Scientist: The target is the DUF1795 domain-containing protein from an unclassified Lachnospiraceae bacterium.
Target sequence: MEQVLYGDLDLFLIQMKKRFGKGTENGQKFLEDTYQEDYGMGFSIQIPKEFEQADAQSAAAVFWSEKRPPVILITPKREEGLTFQFLSEEMAGETLSGCRRRIKQLTEQIDERCVYYDMGEETGTAWFDYKSFAKSRTVYNLIFLFQAGGKKILGTFYCIFEKYDIWKPMILKMLSTIRTKEEIDERL
Starting minibinder sequence: MLTDDEIALLRQLMRDSDRPHVAPVLAVVLFNGSDGRRRSRNISRMVDAFEMREYERRARRERR

Computed backbone of the complex, before any changes:
Amino acid sequence: MEQVLYGDLDLFLIQMKKRFGKGTENGQKFLEDTYQEDYGMGFSIQIPKEFEQADAQSAAAVFWSEKRPPVILITPKREEGLTFQFLSEEMAGETLSGCRRRIKQLTEQIDERCVYYDMGEETGTAWFDYKSFAKSRTVYNLIFLFQAGGKKILGTFYCIFEKYDIWKPMILKMLSTIRTKEEIDERL
Amino acid sequence: MLTDDEIALLRQLMRDSDRPHVAPVLAVVLFNGSDGRRRSRNISRMVDAFEMREYERRARRERR
């Protein structure tokens, strides 16, 4: 009772809606509702069909900097986004868990309002999730890291917070589909 | 590793943005590594680009 009431009413309302609504069918449709990609980055992954690569105009509308992830996916209403980028060689000696810790610390530094929920490390992918506060809406974020081709890859996912309970299971399932070139070659 | 000035700029960006833009921040900060001059320049350029877009957006609304 105590932990529900004190700082996260919108998550509580979502969880109550989930408890009294449907909640179990989403996983069964995952493979029908995704497509395979590799982006030339040394891995394969199943991407939800709602995502398309952003064209240059859409990418410019979302990013203010020339430094951008090489892969930027958005949904038609831009309520969800997904990116992939290589981490620099300066982080090559760190573990995935260490990189996750440093990135989480960075997000805490630049926005002290964030509310952090979970972290995990499953099938070679480290991740954590949190709520952030944009000017006019709240946002669900899931940050993930994995290794492919000897390099670390940083992925980011966001959606409007009202869709958290729909998207988190789908994104975690997406992470479970990541196969690296090393894993694929080992089956031969 | 971030300076106080860099943190203040990034906090301003995160507070004022209508969009969840952690990926651009991570790209600028993490890919510049320990090169503090390049990092600070890229953070300033990102904030300038954001402010230019907000100015243009406001100007479009006022033309209505």
Nothing here comes from the bench: the structures are computed, and every effect on binding is a model's prediction. The first candidate carries three mutations in the binder: P20A, in the loop before helix 2, and V28E and V29E, both within that helix. Do they compromise predicted recognition of the target?

Colleague: Yes, predicted recognition is badly compromised, so the starting design remains the working design. Binder V29 rests against target L106, and E29 loses that contact, ending up only near S65 and K67. E28 does settle against K67, its opposite in charge, while A20 gives up P20's contact with V139. The whole binder also shifts, and A23 and V25 lose contacts. A likely reason is that a charged E29 is a poor replacement for a greasy side chain beside a leucine, but the three mutations can't be separated.

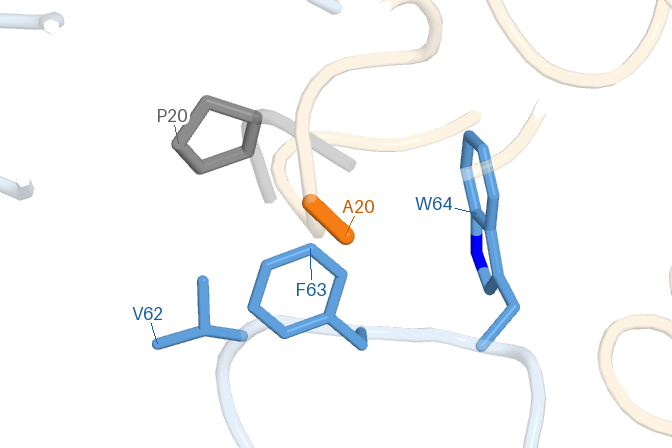
Close-up of P20A, with the old binder laid onto the new pose: old side chain gray, new one orange, and target residues V62, F63 and W64 blue. Each close-up shows one of several predicted models, with close polar atoms joined by dashes; some don't hold up in repeat predictions, and the text doesn't count them.

Scientist: The next candidate returns to the starting design and takes P20N in the same loop, V22M early in helix 2, and N32P in the loop after it. Is predicted affinity pushed up or down?

Colleague: Up, by a clear step in the prediction, and all three mutations enter the working design. P20 touches only target V139. The side chain of N20 hydrogen-bonds to D111 and to the backbone of F133, its own backbone bonds to S132, and it also lies against F133 and A134. M22 gains firm contact with T107 and I110, where V22 has only glancing ones, and P32 reaches F86. I'd infer that a polar side chain at 20 and a longer greasy one at 22 both suit their surroundings, though the gain belongs to the set.

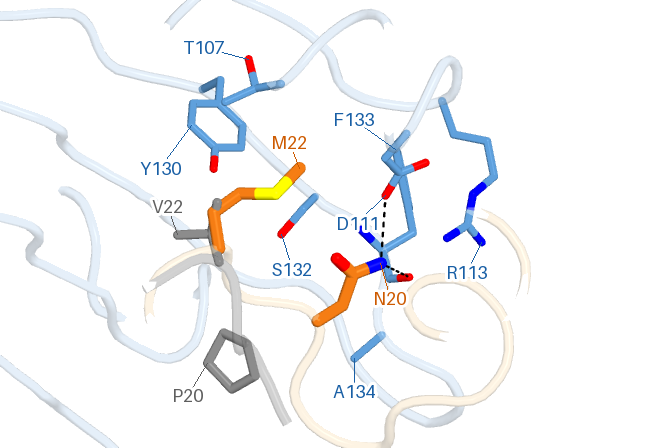
Close-up of P20N and V22M, with target residues T107, D111, R113, Y130, S132, F133 and A134.

Scientist: Now L30R, at the end of helix 2, together with F50L in helix 3. Does this variant bind more tightly, by prediction, than the working design does?

Colleague: No, far less tightly in the model, and neither mutation is kept. L30 sits among L87, I103 and L106 of the target, and R30 holds none of them. Its backbone bond to S88 goes too. L50, by contrast, still covers W64, as F50 does. The probable trouble is a charged side chain in a greasy pocket, but this candidate alone doesn't clear F50L.

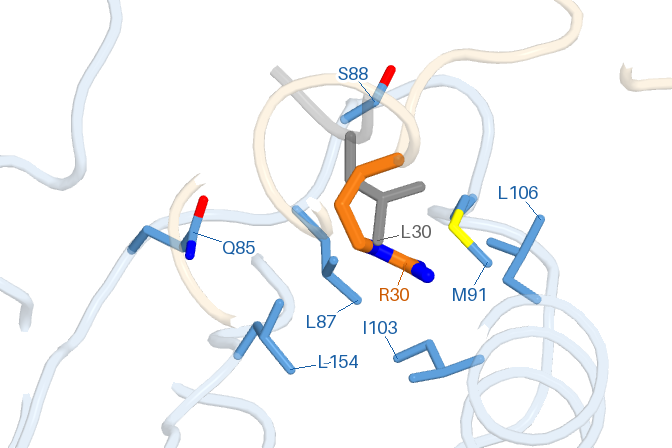
Close-up of L30R, with target residues Q85, L87, S88, M91, I103, L106 and L154.

Scientist: I7F in helix 1 comes next, paired with D18I in the loop between helices 1 and 2. Is recognition compromised in the prediction?

Colleague: Yes, severely, and the working design stands. In it, I7 lies on target Q109, while D18 only skims A134, K135, S136 and R137. For the variant, the model can't settle on a trustworthy placement, so there are no new contacts to interpret. Nothing here says which mutation is responsible, or why.

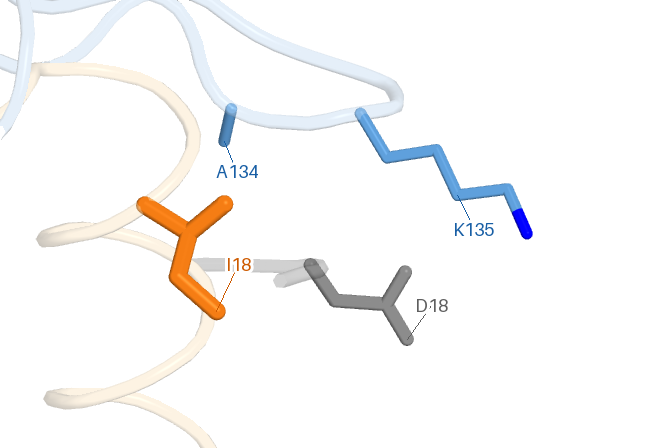
Close-up of D18I, with the variant laid onto the earlier design's pose and target residues A134 and K135 shown.

Scientist: F50L returns in the next candidate, this time beside F31R in the loop after helix 2. I'd welcome your opinion on whether the pair moves predicted affinity up or down.

Colleague: Neither direction, it seems; the prediction is about level, and the working design is unchanged. R31 still lies along target K67, as F31 does, and L50 again keeps W64 covered. Leucine is still greasy, which probably explains why it can stand in for phenylalanine there. This also bears on the earlier loss: with F50L tolerated here, suspicion in that candidate falls mainly on L30R.

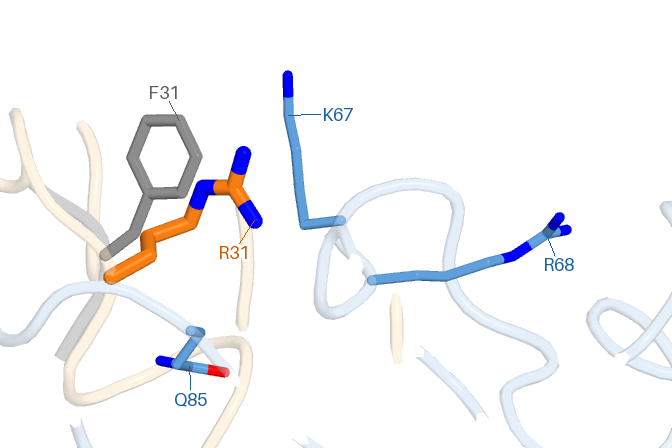
Close-up of F31R, with target residues K67, R68 and Q85.

Scientist: Next are I7L in helix 1 and R53H towards the end of helix 3. Does the double mutant bind the target more tightly than the working design, as modelled?

Colleague: Yes, more tightly by a clear predicted margin, and both mutations are carried forward. L7 keeps the contact with Q109 and adds I110. R53 hydrogen-bonds to the backbone of A60 and A61; H53 gives those bonds up but lies against A61 and W64. An aromatic ring beside W64 may compensate for the lost bonds, though the two mutations share the credit. Elsewhere, V25 gains I110 and A23 gains Y158, while N20 loses its bond to D111.

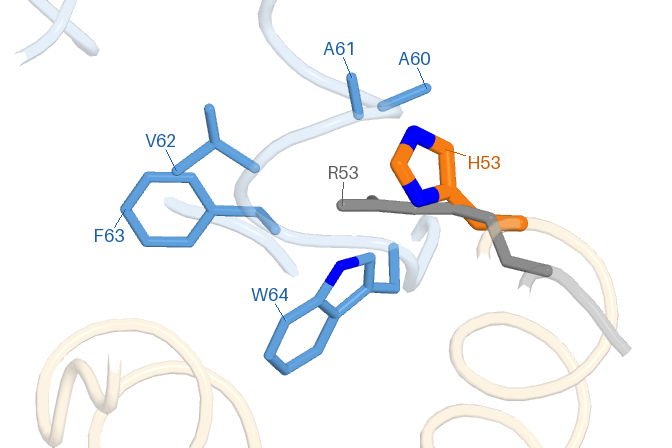
Close-up of R53H, with target residues A60, A61, V62, F63 and W64.

Scientist: With I7L and R53H in place, take R15Y in helix 1 and V25A in helix 2. Do they compromise predicted recognition?

Colleague: Yes, heavily, and neither is adopted. V25 rests on target I110, whereas R15 has only slight contact with R113 and K135. The variant's placement is too uncertain to read, so its contacts can't explain the fall. Alanine is smaller than valine and would offer I110 less surface, but that is only a possible contribution, and R15Y may matter as much.

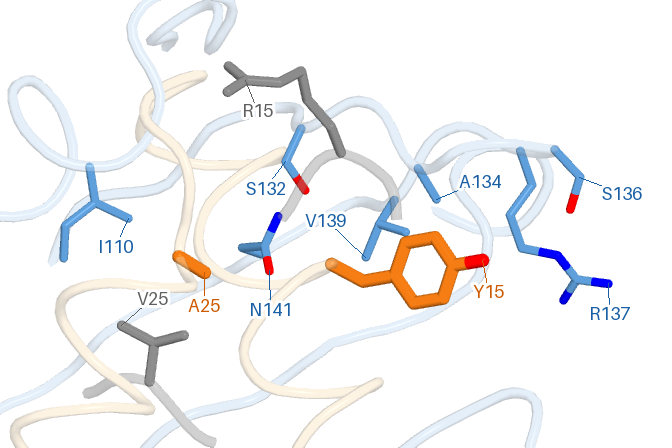
Close-up of R15Y and V25A, with the variant laid onto the earlier design's pose and target residues I110, S132, A134, S136, R137, V139 and N141 shown.

Scientist: D16N, near the end of helix 1, is next, with S34K in the loop between helices 2 and 3. Up or down in predicted affinity?

Colleague: Neither; the model sees no real difference, and the working design stays as it is. D16 lies at the margin, just grazing target K135, and N16 does the same. S34 has slight contact with S88 and E90, which K34 doesn't hold. Both positions contribute little contact to begin with, which probably explains the flat result.

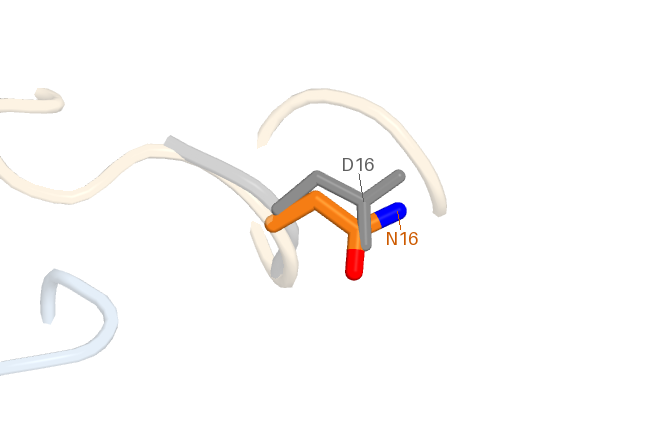
Close-up of D16N, where no target residue lies close enough to be drawn.

Scientist: Then M22I in helix 2, alongside F50H in helix 3. Is this variant the tighter binder in the prediction?

Colleague: No, it's predicted to bind less tightly, a plain loss rather than a collapse, so M22 and F50 stay. M22 lies firmly on target T107, I110 and Y130; I22 only brushes them. H50 still meets W64. V25 also loses I110, and A23 loses Y158. The shorter isoleucine probably fills this patch less well, but histidine is more polar than phenylalanine and could share the blame.

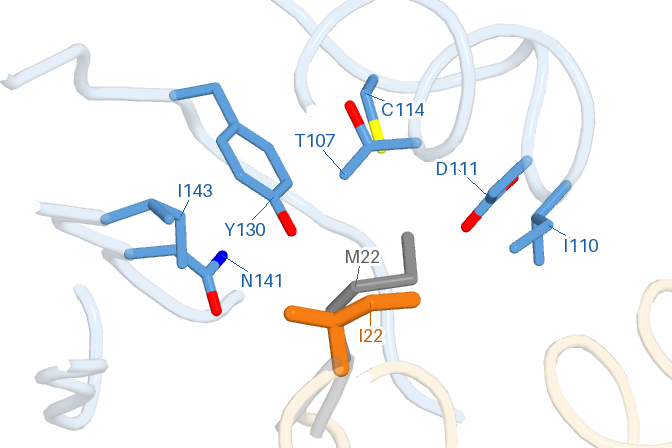
Close-up of M22I, with target residues T107, I110, D111, C114, Y130, N141 and I143.

Scientist: Helix 3 takes both mutations in the next candidate, A49L and F50M. Is recognition of the target compromised?

Colleague: Yes, the prediction is plainly worse, and the working design holds. Yet L49 and M50 both remain against target W64, just as A49 and F50 do. What disappears lies elsewhere: V28 leaves K67, M46 leaves S65, and D18 loses its backbone bond to S136. These contacts don't give a convincing reason, and the two mutations can't be told apart.

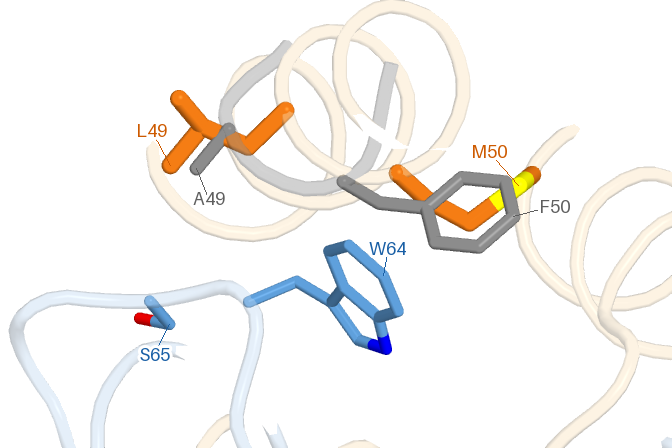
Close-up of A49L and F50M, with target residues W64 and S65.

Scientist: V25I in helix 2 comes with G36D in the loop before helix 3. Which way does predicted affinity go?

Colleague: It stays about where it is, and neither mutation is taken up. I25 rests on target I110 just as V25 does, and position 36 has no lasting contact with the target as glycine or as aspartate. Swapping one branched greasy side chain for a slightly larger one probably preserves what matters at 25.

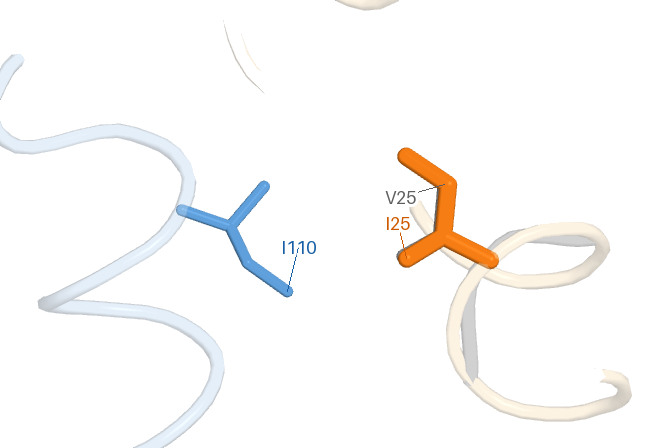
Close-up of V25I, with target residue I110.

Scientist: H21A, at the start of helix 2, is now combined with F50G in helix 3. Does the variant bind more tightly than the working design, by prediction?

Colleague: No, much less tightly in the model, so both are set aside. H21 lies on target Y158; A21 turns up against W64 instead. F50 covers W64, but G50 scarcely reaches it, and M46 lets go of W64 as well. L26 also loses I103 and I143. Glycine has no side chain to cover a tryptophan, which is a likely part of the loss, though H21A isn't cleared by this candidate.

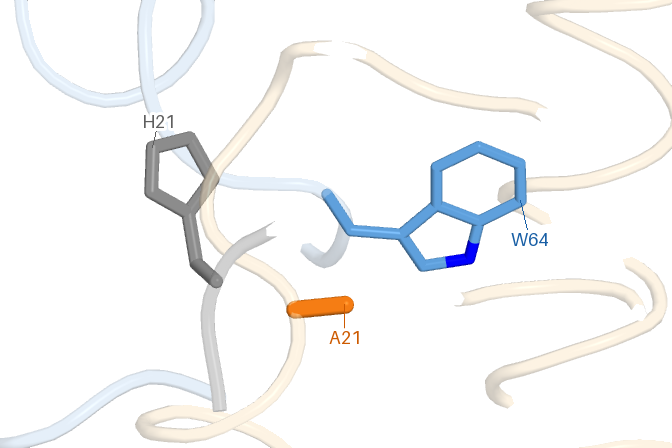
Close-up of H21A, with the old binder laid onto the new pose and target residue W64 shown.

Scientist: H21A appears again, now with S34P in the loop after helix 2 and F50 left intact. Is predicted recognition compromised this time?

Colleague: No, predicted recognition improves clearly, and H21A and S34P join the working design. A21 again exchanges Y158 for W64, while N20 picks up V139 and Y158. P34 has no lasting contact of its own, though nearby D35 now meets K67. L26 loses I103 and I143 here too, so that loss alone needn't be ruinous. Since H21A sits in a better design here, F50G looks like the main fault in the previous candidate. The gain itself still belongs to the pair.

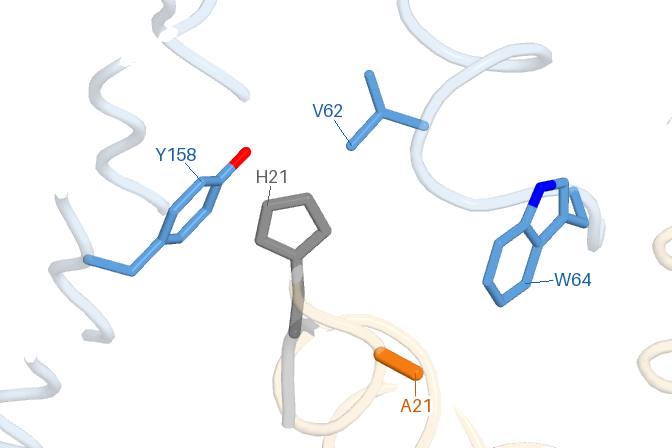
Close-up of H21A, with target residues V62, W64 and Y158.

Scientist: From that new working design, helix 2 takes three mutations: A21T, L26Y and V28A. What is your opinion on the predicted affinity, up or down?

Colleague: Down, and by a large margin, so none is retained. T21 loses A21's contact with target W64. L26 lies on L106 and T107, but Y26 moves to F63, P69 and T156, and A28 gives up K67. The binder shifts as a whole, and R11 loses its salt bridge with E112. Tyrosine is bulkier and more polar than leucine, so it may not suit L26's place, but the contacts can't apportion the damage among three mutations.

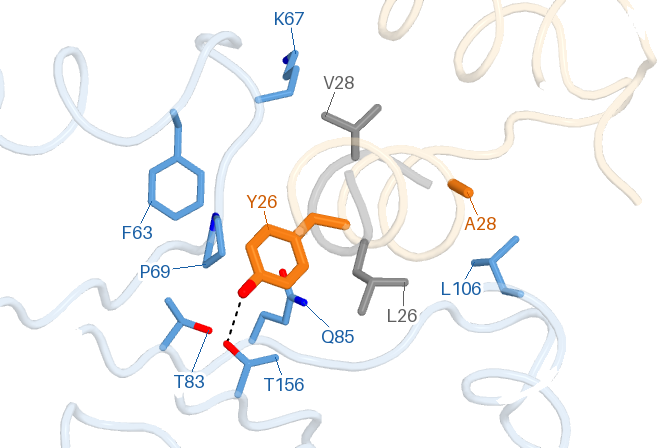
Close-up of L26Y and V28A, with target residues F63, K67, P69, T83, Q85, L106 and T156.

Scientist: A23L and V29I, both in helix 2, make the next candidate. Does it outbind the working design in the model?

Colleague: No, it's predicted to bind just as tightly, and the working design remains. L23 keeps F63 and Y158 of the target and adds T156. I29 stays on L106, as V29 does. Both mutations keep greasy side chains against largely greasy surroundings, which fits the level result. The extra contact at 23 brings no predicted gain, and L26 loses L106 along the way.

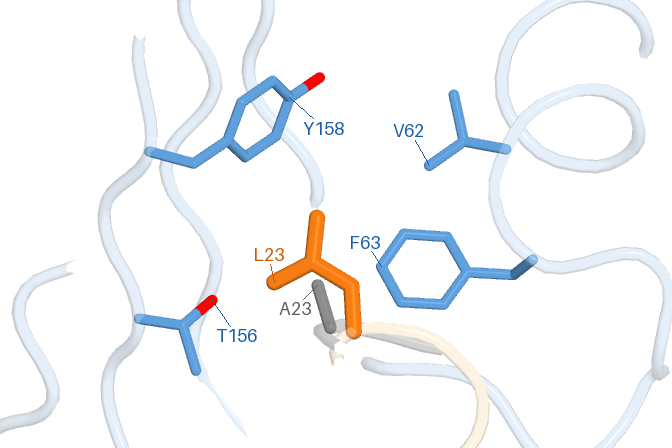
Close-up of A23L, with target residues V62, F63, T156 and Y158.

Scientist: V25Q in helix 2 now joins F50M in helix 3. Does the pair compromise recognition, as predicted?

Colleague: Yes, very strongly, and V25 and F50 are kept. V25 rests on target I110, and Q25 holds no lasting contact at all. M50 still covers W64. The binder shifts, and L2 loses I110, N20 loses V139 and A21 loses W64. A polar glutamine is probably a poor partner for isoleucine, but F50M is also present in the weaker A49L candidate, so it can't be excused.

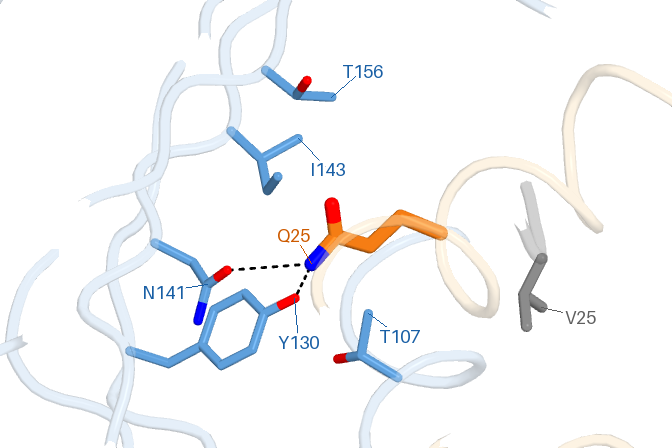
Close-up of V25Q, with the old binder laid onto the new pose and target residues T107, Y130, N141, I143 and T156 shown.

Scientist: R11Q in helix 1 is paired with D18S in the loop that follows. Up or down for predicted affinity?

Colleague: Neither, as far as the model can tell, and the working design is unaltered. R11 hydrogen-bonds to the backbone of target Q109 and forms a salt bridge with E112. Q11 loses the salt bridge but keeps the bond to Q109 and lies on I110. S18 adds a bond from its backbone to S136. Those retained and added contacts may offset the lost charge pairing.

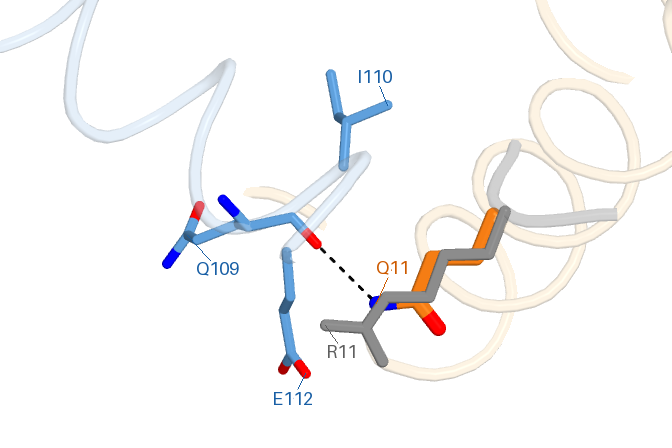
Close-up of R11Q, with target residues Q109, I110 and E112.

Scientist: And D16E, near the end of helix 1, with R19P in the loop before helix 2? Is predicted recognition compromised?

Colleague: No, it's unaffected in the prediction, and neither mutation is adopted. E16 merely grazes target K135, as D16 does. R19 bonds to the backbone of A61 and lies on W64, but it also sits near R78, which has the same charge. P19 gives all that up and rests on Y158. Losing the like-charge neighbour may help balance the lost bond.

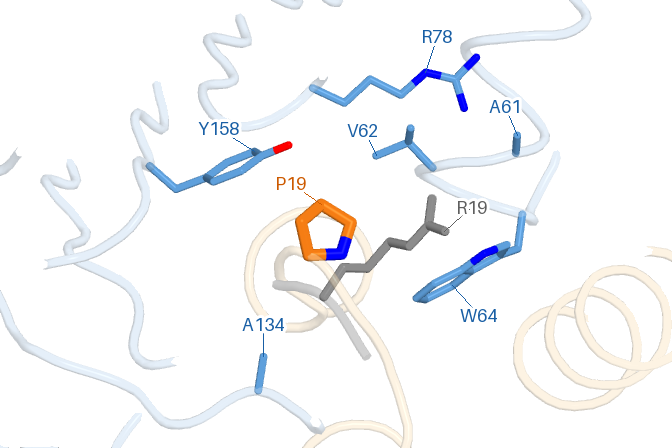
Close-up of R19P, with target residues A61, V62, W64, R78, A134 and Y158.

Scientist: So which design stands as the overall best?

Colleague: The one formed by H21A and S34P on top of the earlier gains. Relative to the start it carries I7L, P20N, H21A, V22M, N32P, S34P and R53H, and it's predicted to be far better than the starting design.
Final sequence: MLTDDELALLRQLMRDSDRNAMAPVLAVVLFPGPDGRRRSRNISRMVDAFEMHEYERRARRERR

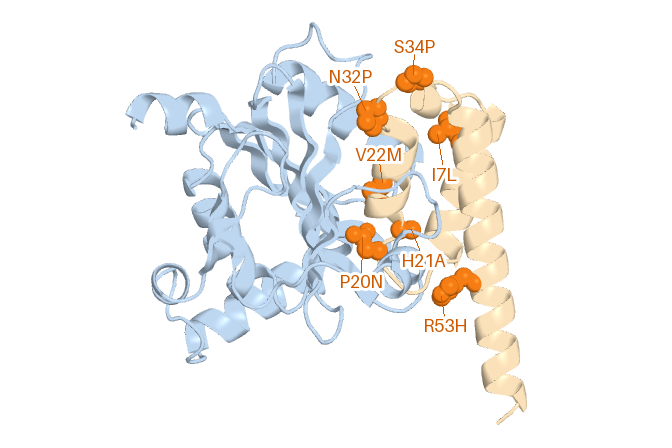
The whole final complex, with the target pale blue, the binder pale orange, and the side chains that differ from the start as orange spheres.

Scientist: What does this target want from a binder, then?

Colleague: The predictions favor a greasy face on helix 2. V25 meets target I110, V29 meets L106, and L30 sits among L87, I103, L106 and L154. Isoleucine is tolerated at 25 and 29, each time in a pair. Charge at 29 or 30 and glutamine at 25 all appear in much weaker candidates, with the case against R30 the clearest. M22 looks preferable to isoleucine against T107 and I110, and L26 to tyrosine, though both comparisons include other mutations.

Target W64 wants cover from helix 3. At 50, phenylalanine is the safe choice and leucine is tolerated; glycine looks harmful, while histidine and methionine remain doubtful. A49 and H53 add to that cover, and A21 brings more from helix 2.

At 20, the polar N20 suits a mixed patch and appears in every improved design, though it arrives with two other mutations. On helix 1, L7 covers Q109 and I110. The salt bridge from R11 to E112 looks dispensable when glutamine keeps the bond to Q109. Positions 16, 34 and 36 have little or no contact with the target, so changes there are expected to matter less.